# Mutations in a minibinder for eukaryotic translation initiation factor 3 subunit K

The binder covered a largely helical surface of eukaryotic translation initiation factor 3 subunit K from Rhodotorula. The site combined a leucine-rich patch with a proline, several polar and charged side chains, and the amino terminus of the chain.

Target sequence: MLAQSDRPAHIQTLISSVDRYNPSNVHLLEDYLQSQLSNDQYDLLANLALLKLYQFNPAICSPSASLSVLFLALAHAPFSPDFSLAWSLLSDSFVVGGSLPSAAPSSDDDEDDEDAPAPARAPAEPHGEKETAERLLALSKLMQARKFRDFWRLYREGDSDSAQGQKEHEVREAIDSLARSAPAFDGRVRESIAREVERSFRSIAKPTLEAFLGTTDASQLEQLAKQRGWTVRERDVQLPQNDSNTPKAVVTHERIEIEQLARLLGRSQA

Starting minibinder, 71 residues: STPRERAEERSGIEIIEGFSTDTLVLLMDIFPALRGVFERIAEDPDVAPANREHAREALAEFAKFLARNAQ

Modelled complex:
């Protein structure tokens, strides 16, 4: 689930004491979040403490940091309650006035206003923060439902059926910005999917596996197979046997089982 | 119980299964509602015994955590 061996000592001291509620310390948690994004690290508790500080102190809330917490949870722990825990702390922040005052400087920059002490409460120009969070939630639900093809399509291509072209553009720009800040994101998602596929299959059709992993060329699959001990055949891939993938469905029904599992899990999504 | 309370209990069991005692203590501090959820789990005979005992252990350690922070 969550490894905590890499947490800096000053962060451990902070989150274990009453100082975790002191808004003067917000920059420590934000700097640590940036380190997590850059270094493919993930610390749920530190990030929840950050979101809790924003909840108690809306004026210091950073929407980009809040979205980054969701982004990390999506990549590192897509099948656990992590995303839902973070989400529950964000709901209050995103309801207040539609935009967070301290974290939207570019959206509140009226281009011709030279007296720009923008009021902390002025609604920032919509940058799609709420819509971006909802996109991340949709992506999380697709992962929970094991709808991996739909996940990669929505993540990479966005919602082509949206009647809200301006907001869709803003959401896609925000997702691209998150991906740039966390360059290991795609690989981390593939690792999470790979572990889930290993739990569910002994054998899987090669094109199906490629679609689930979102691989874009044969070298990505070959590298992952070497790393994980998979045997790549001409038409299928053999996965290591374990208790959770033994006596699974016949190969001709793997598509049906995935859809049935996704439907079941989607109904249980809280 | 309400639909939200049932959803919280399902999430609470998943959390109990997924996290160490030390993590659960900090989660109860961050999410006060989890304290009541864990108390219900600890006393619910329909919950697996290992999960009931883990919830009890976490609640006991949380009480110690609160005592340390009150000093």
């Amino acid at each position: 689930m969550l490894a905590q061996s890499d947490r800096p000592a000053h962060i451990q001291t902070l989150i274990s004491s009453v100082d975790r509620y002191n808004p003067s310390n917000v920059h420590l948690l934000e700097d640590y979040l940036q380190s997590q994004l850059s270094n493919d690290q993930y610390d749920l508790l530190a990030n929840l403490a950050l979101l809790k500080l924003y909840q108690f102190n809306p004026a210091i809330c950073s929407p980009s940091a809040s979205l980054s917490v969701l982004f990390l949870a999506l990549a590192h722990a897509p099948f656990s309650p992590d995303f839902s825990l973070a989400w529950s702390l964000l709901s209050d922040s995103f309801v207040v006035g539609g935009s967070l005052p301290s974290a939207a400087p570019s959206s509140d920059d009226d281009e011709d206003d030279e007296d720009a002490p923008a009021p902390a409460r002025a609604p920032a120009e919509p940058h799609g923060e709420k819509e971006t969070a909802e996109r991340l939630l949709a992506l999380s639900k697709l992962m929970q439902a094991r709808k991996f093809r739909d996940f990669w399509r929505l993540y990479r291509e966005g919602d082509s059926d949206s009647a809200q072209g301006q907001k869709e553009h803003e959401v896609r720009e925000a997702i691209d910005s998150l991906a740039r800040s966390a360059p290991a994101f795609d690989g981390r998602v593939r690792e999470s999917i790979a572990r889930e596929v290993e739990r569910s299959f002994r054998s899987i059709a090669k094109p199906t596996l490629e679609a689930f992993l979102g691989t874009t060329d044969a070298s990505q699959l070959e590298q992952l197979a070497k790393q994980r001990g998979w045997t790549v055949r001409e038409r299928d891939v053999q996965l290591p046997q374990n208790d959770s993938n033994t006596p699974k469905a016949v190969v001709t029904h793997e598509r049906i089982e995935i859809e049935q599992l996704a439907r079941l899990l989607g109904r249980s999504q809280a | 119980s309400t639909p939200r309370e049932r959803a919280e209990e399902r999430s609470g069991i998943e959390i109990i299964e997924g996290f160490s005692t030390d993590t659960l203590v900090l989660l109860m501090d961050i999410f006060p509602a989890l304290r009541g959820v864990f108390e219900r789990i600890a006393e619910d005979p329909d919950v697996a015994p290992a999960n009931r005992e883990h919830a009890r252990e976490a609640l006991a350690e949380f009480a110690k955590f609160l005592a340390r922070n009150a000093q």

All structures and outcomes were computed rather than measured, with effects on binding inferred from the interfaces of predicted complexes. Each mutation was made in the incumbent, the best design up to that point, and judged against it.

## Trial 1: D29L

D29, in the binder's second helix, formed a salt bridge with target R20 and a hydrogen bond to target Y21. With leucine there, the design was far less likely to bind, by the model. No reliable pose emerged. Leucine is close to aspartate in size but can make neither interaction, which may explain the loss.

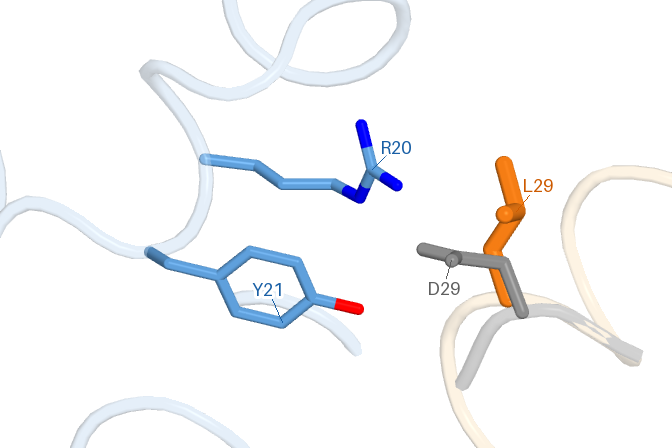
D29L beside target R20 and Y21, with the variant laid onto the incumbent's pose and the old side chain in gray, the new in orange and target residues in blue. Here and below, any dashes link polar atoms that lie close in one sampled model; the text follows the consensus of the predictions, so the two can differ.

## Trial 2: F31P

Proline replaced F31, a binder loop residue that rested against target L48, L85 and L89. The mutation was expected to reduce affinity sharply, and the binder could not be placed with confidence. Proline probably covered much less of the leucine patch, and may also have distorted the loop.

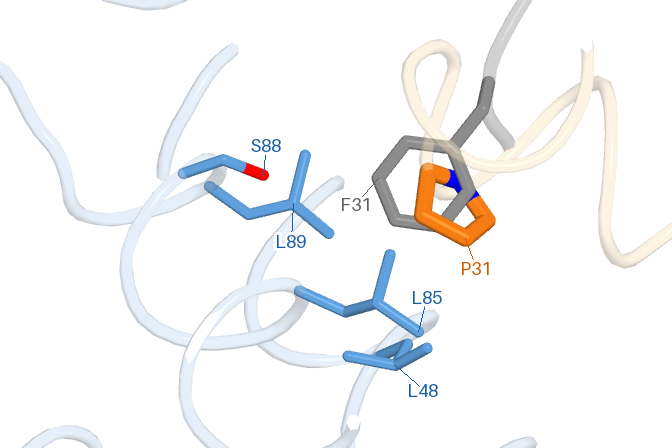
F31P with target L48, L85, S88 and L89.

## Trial 3: L27Q

In the binder's second helix, L27 lay against target L45 and was changed to glutamine. The variant was expected to be a much weaker binder. Its contacts were uncertain, but a polar amide is costly to bury against leucine, whose side chain offers no hydrogen-bonding partner.

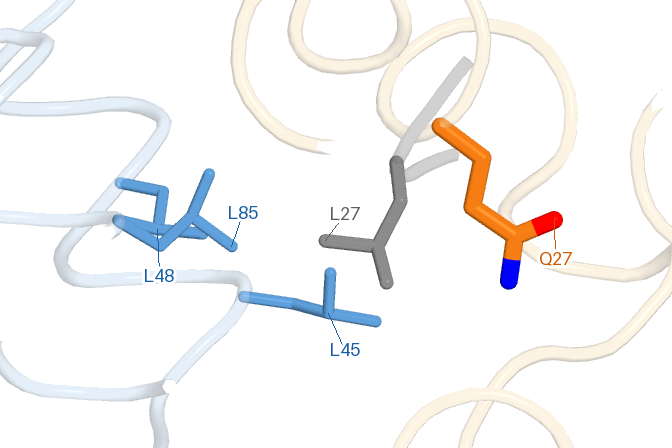
L27Q with target L45, L48 and L85.

## Trial 4: F31L

This trial exchanged the ring of binder F31, which contacted target L48, L85 and L89, for a smaller aliphatic side chain. By the model, binding became far less likely, and no dependable pose was found. Hydrophobicity alone therefore seemed insufficient: the two mutations at this position suggested a need for phenylalanine's size or flat shape.

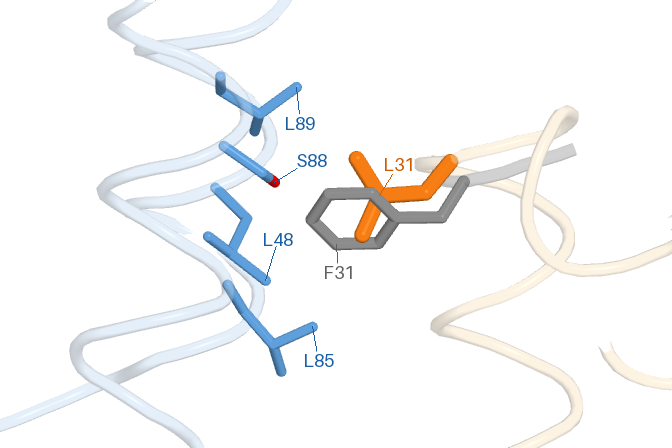
F31L with target L48, L85, S88 and L89.

## Trial 5: I30P

Binder I30, at the end of the second helix, touched target L48 and made a backbone hydrogen bond to target K52. Substituting proline was expected to weaken binding greatly. The complex was too uncertain to inspect. Proline lacks an amide hydrogen and restricts the backbone, so it may have disturbed the helix end while also removing isoleucine's packing.

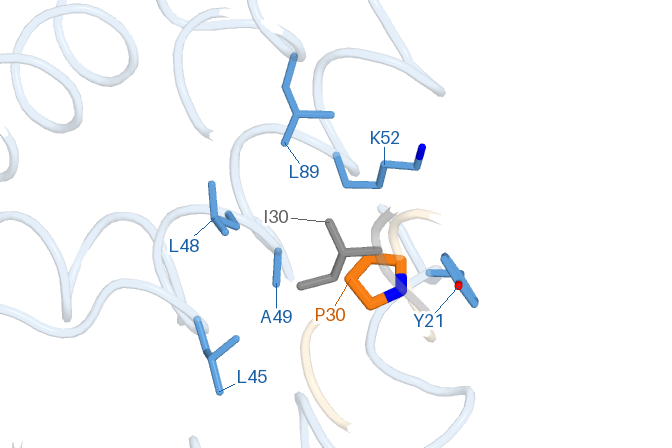
I30P laid onto the incumbent's pose, among target residues including L48, K52 and L89.

## Trial 6: D29E

Glutamate lengthened binder D29, the partner of target R20 and Y21, by one methylene group while keeping its charge. This was expected to reduce affinity. The salt bridge to R20 survived, but the hydrogen bond to Y21 disappeared, the pose shifted, and binder F65 lost its contact with R20. The longer side chain apparently could not satisfy both partners at once.

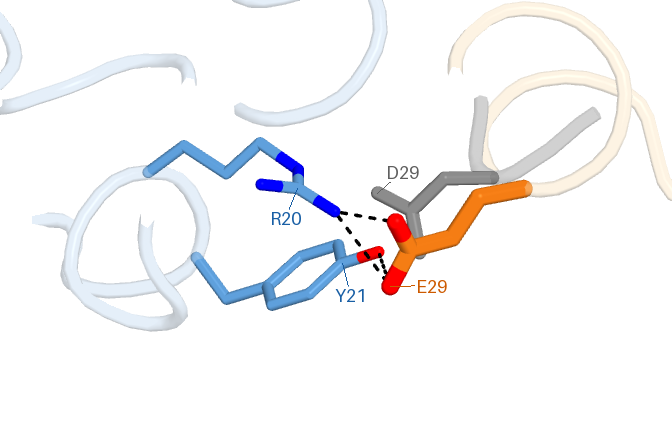
D29E with target R20 and Y21.

## Trial 7: R10E

R10, in the binder's first helix, had no consistent contact with the target. Reversing its charge left predicted affinity about the same, and the mutation was not retained. E10 likewise made no persistent contact, suggesting that this position lay too far from the target for its charge to matter much.

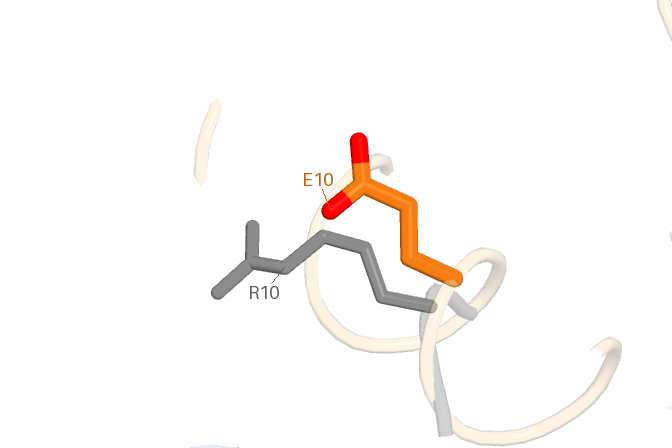
R10E with the incumbent laid onto the new pose and no target residue near enough to draw.

## Trial 8: E14V

Binder E14, also in the first helix, leaned on target P81 before its replacement by valine. The model rated the variant far less likely to bind and gave no trustworthy pose. The original contact hardly explained so large an effect, although short, beta-branched valine may have both lost reach and destabilized the helix.

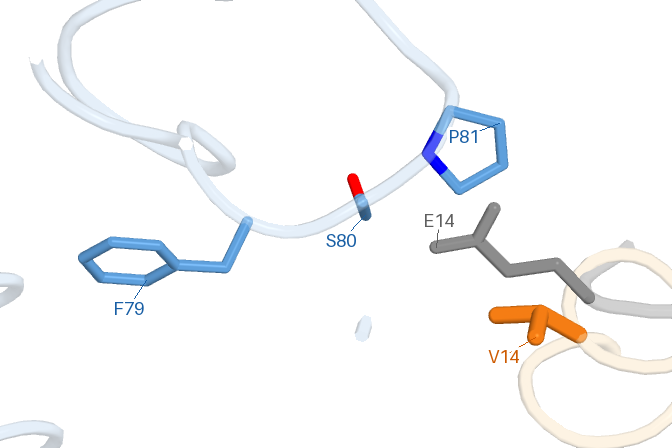
E14V laid onto the incumbent's pose, near target F79, S80 and P81.

## Trial 9: I30R

Arginine was introduced at binder I30, whose side chain met target L48 and whose backbone bonded to target K52. A much weaker binder was expected, with no well-defined placement. A long, positively charged side chain was plausibly ill suited to a nonpolar site next to a lysine.

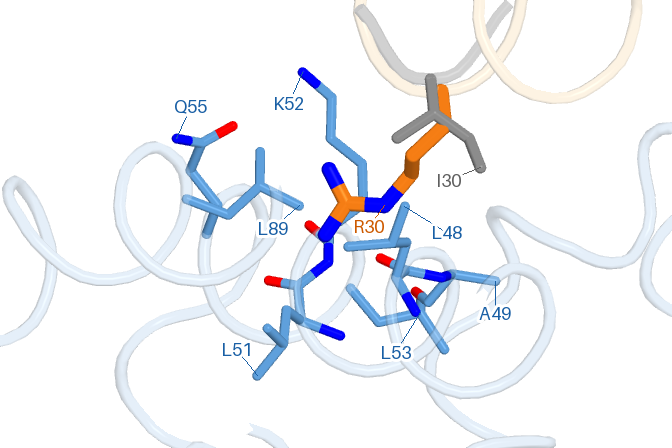
I30R laid onto the incumbent's pose, among target residues including L48, A49, K52 and L89.

## Trial 10: D29A

Alanine removed the carboxylate through which binder D29 engaged target R20 and Y21. The design was less likely to bind, by the model. A29 only grazed R20, and both polar interactions were gone. The penalty was milder than with leucine, perhaps because alanine put no bulky nonpolar group against these residues.

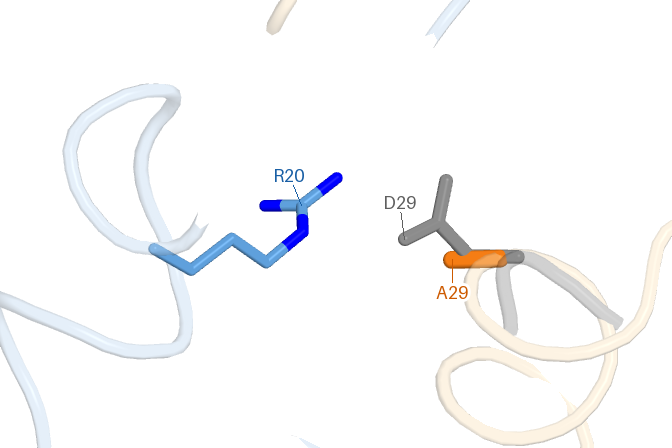
D29A near target R20, with the incumbent laid onto the new pose.

## Trial 11: D29Y

Binder D29, with its links to target R20 and Y21, was next changed to tyrosine. Predicted affinity fell steeply, and the pose was unresolved. Although tyrosine can form hydrogen bonds, it is bulky and uncharged. Taken together, the variants here suggested that both charge and compactness mattered, and that losing both cost most.

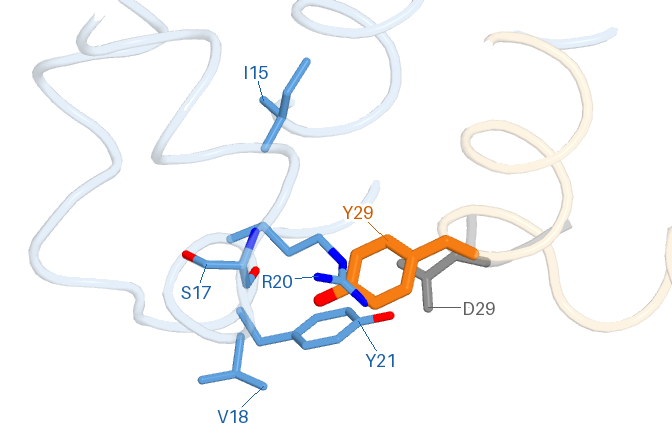
D29Y laid onto the incumbent's pose, near target I15, S17, V18, R20 and Y21.

## Trial 12: P32W

P32, in the binder's third helix, made only glancing contact with target K52. Tryptophan in its place made binding far less likely, by the model, and left no credible pose. So slight a contact did not explain the result; proline may have helped shape the turn after binder F31, or the indole may not have fitted. The starting design remained the incumbent.

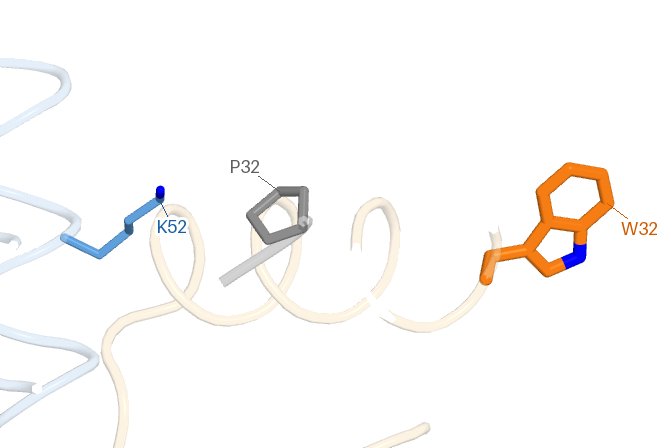
P32W laid onto the incumbent's pose, beside target K52.

## Trial 13: G18H

Histidine replaced G18, which ended the binder's first helix and scarcely reached target M1. The variant was expected to be a much stronger binder and became the incumbent. H18 settled against target S80 and P81. In addition, binder F19 gained contacts with target P81 and L85, and binder L27 with target L85. The imidazole ring probably covered surface that glycine had left open, helping to seat the neighboring hydrophobic residues.

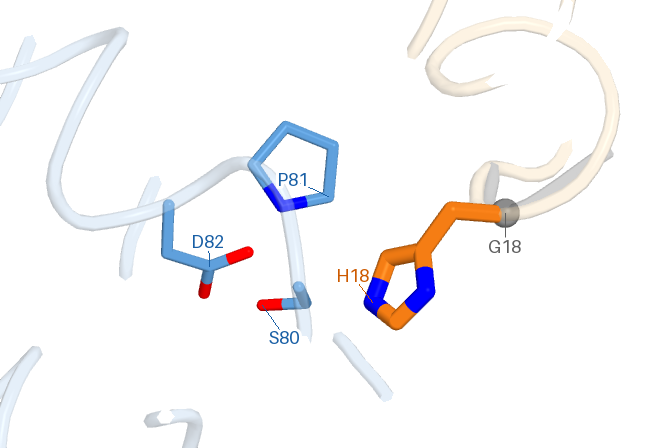
G18H with target S80, P81 and D82, with the previous binder laid onto the new pose.

## Trial 14: L27R

In the incumbent carrying H18, binder L27 contacted target L45 and L85. Mutating it to arginine was expected to reduce affinity severely, so leucine was kept. No reliable complex was obtained. As with glutamine, the likely cause was the burial of a polar group against target leucines, now with a charge and extra length.

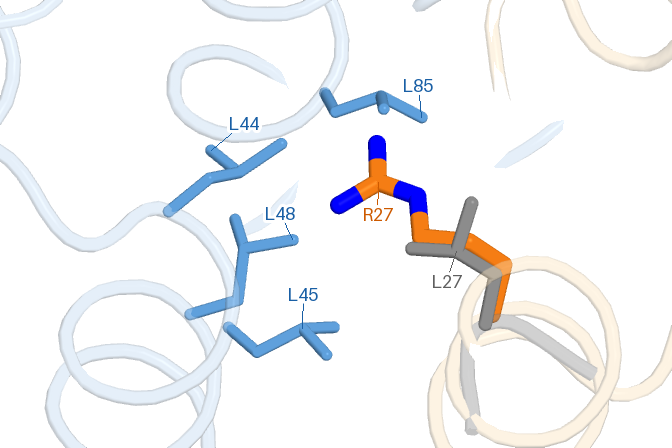
L27R laid onto the incumbent's pose, among target L44, L45, L48 and L85.

## Trial 15: F19Y

Binder F19, in the loop after the first helix, lay against target L44, P81 and L85; tyrosine added a hydroxyl to its ring. The mutation was expected to enhance affinity and was carried forward with H18. Y19 preserved those contacts and formed hydrogen bonds to both the side chain and the backbone of target D82. The gain probably came from adding polar interactions without giving up aromatic packing.

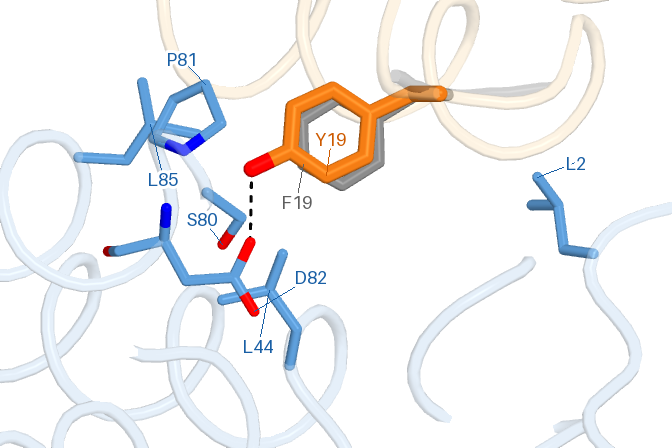
F19Y with target L2, L44, S80, P81, D82 and L85.

## G18H/F19Y and its interface

The best design overall was G18H/F19Y. It was expected to be a much stronger binder than the starting design, and its interface was predicted with confidence.

Final sequence: STPRERAEERSGIEIIEHYSTDTLVLLMDIFPALRGVFERIAEDPDVAPANREHAREALAEFAKFLARNAQ

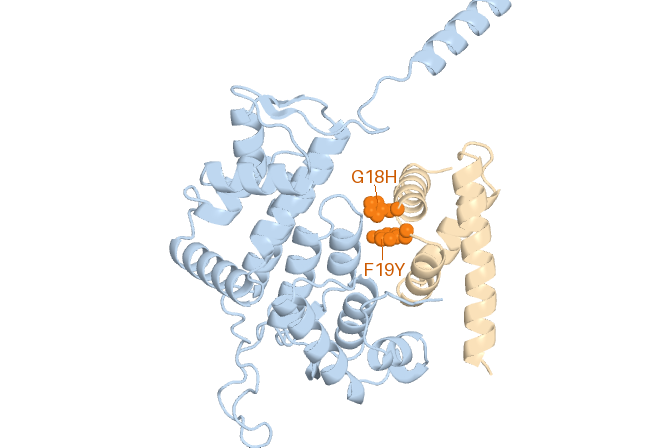
The whole final complex, with the target in pale blue, the binder in pale orange and the G18H/F19Y side chains as orange spheres.

The predictions favored a hydrophobic center over the target's leucines: binder L26 against target L2 and L45, binder L27 against target L85, binder I30 against target L48 and L89, and binder F31 against target L85 and L89. On one side, they preferred a short acidic residue at binder position 29, with aspartate engaging both target R20 and Y21. On the other, they favored histidine at binder position 18 over target S80 and P81, and tyrosine at position 19 to combine packing with hydrogen bonds to target D82. Binder E14 and I15 also covered target P81. Binder I15, D22, T23, L26 and F65 made contacts but were never varied, so their preferences remained untested.

The changes to avoid in the binder, by the model, were polar or charged residues at position 27, arginine or proline at 30, loss of the aromatic ring at 31, valine at 14 and tryptophan at 32. At position 29, every tested replacement for aspartate lowered predicted affinity, and bulky uncharged residues lowered it most.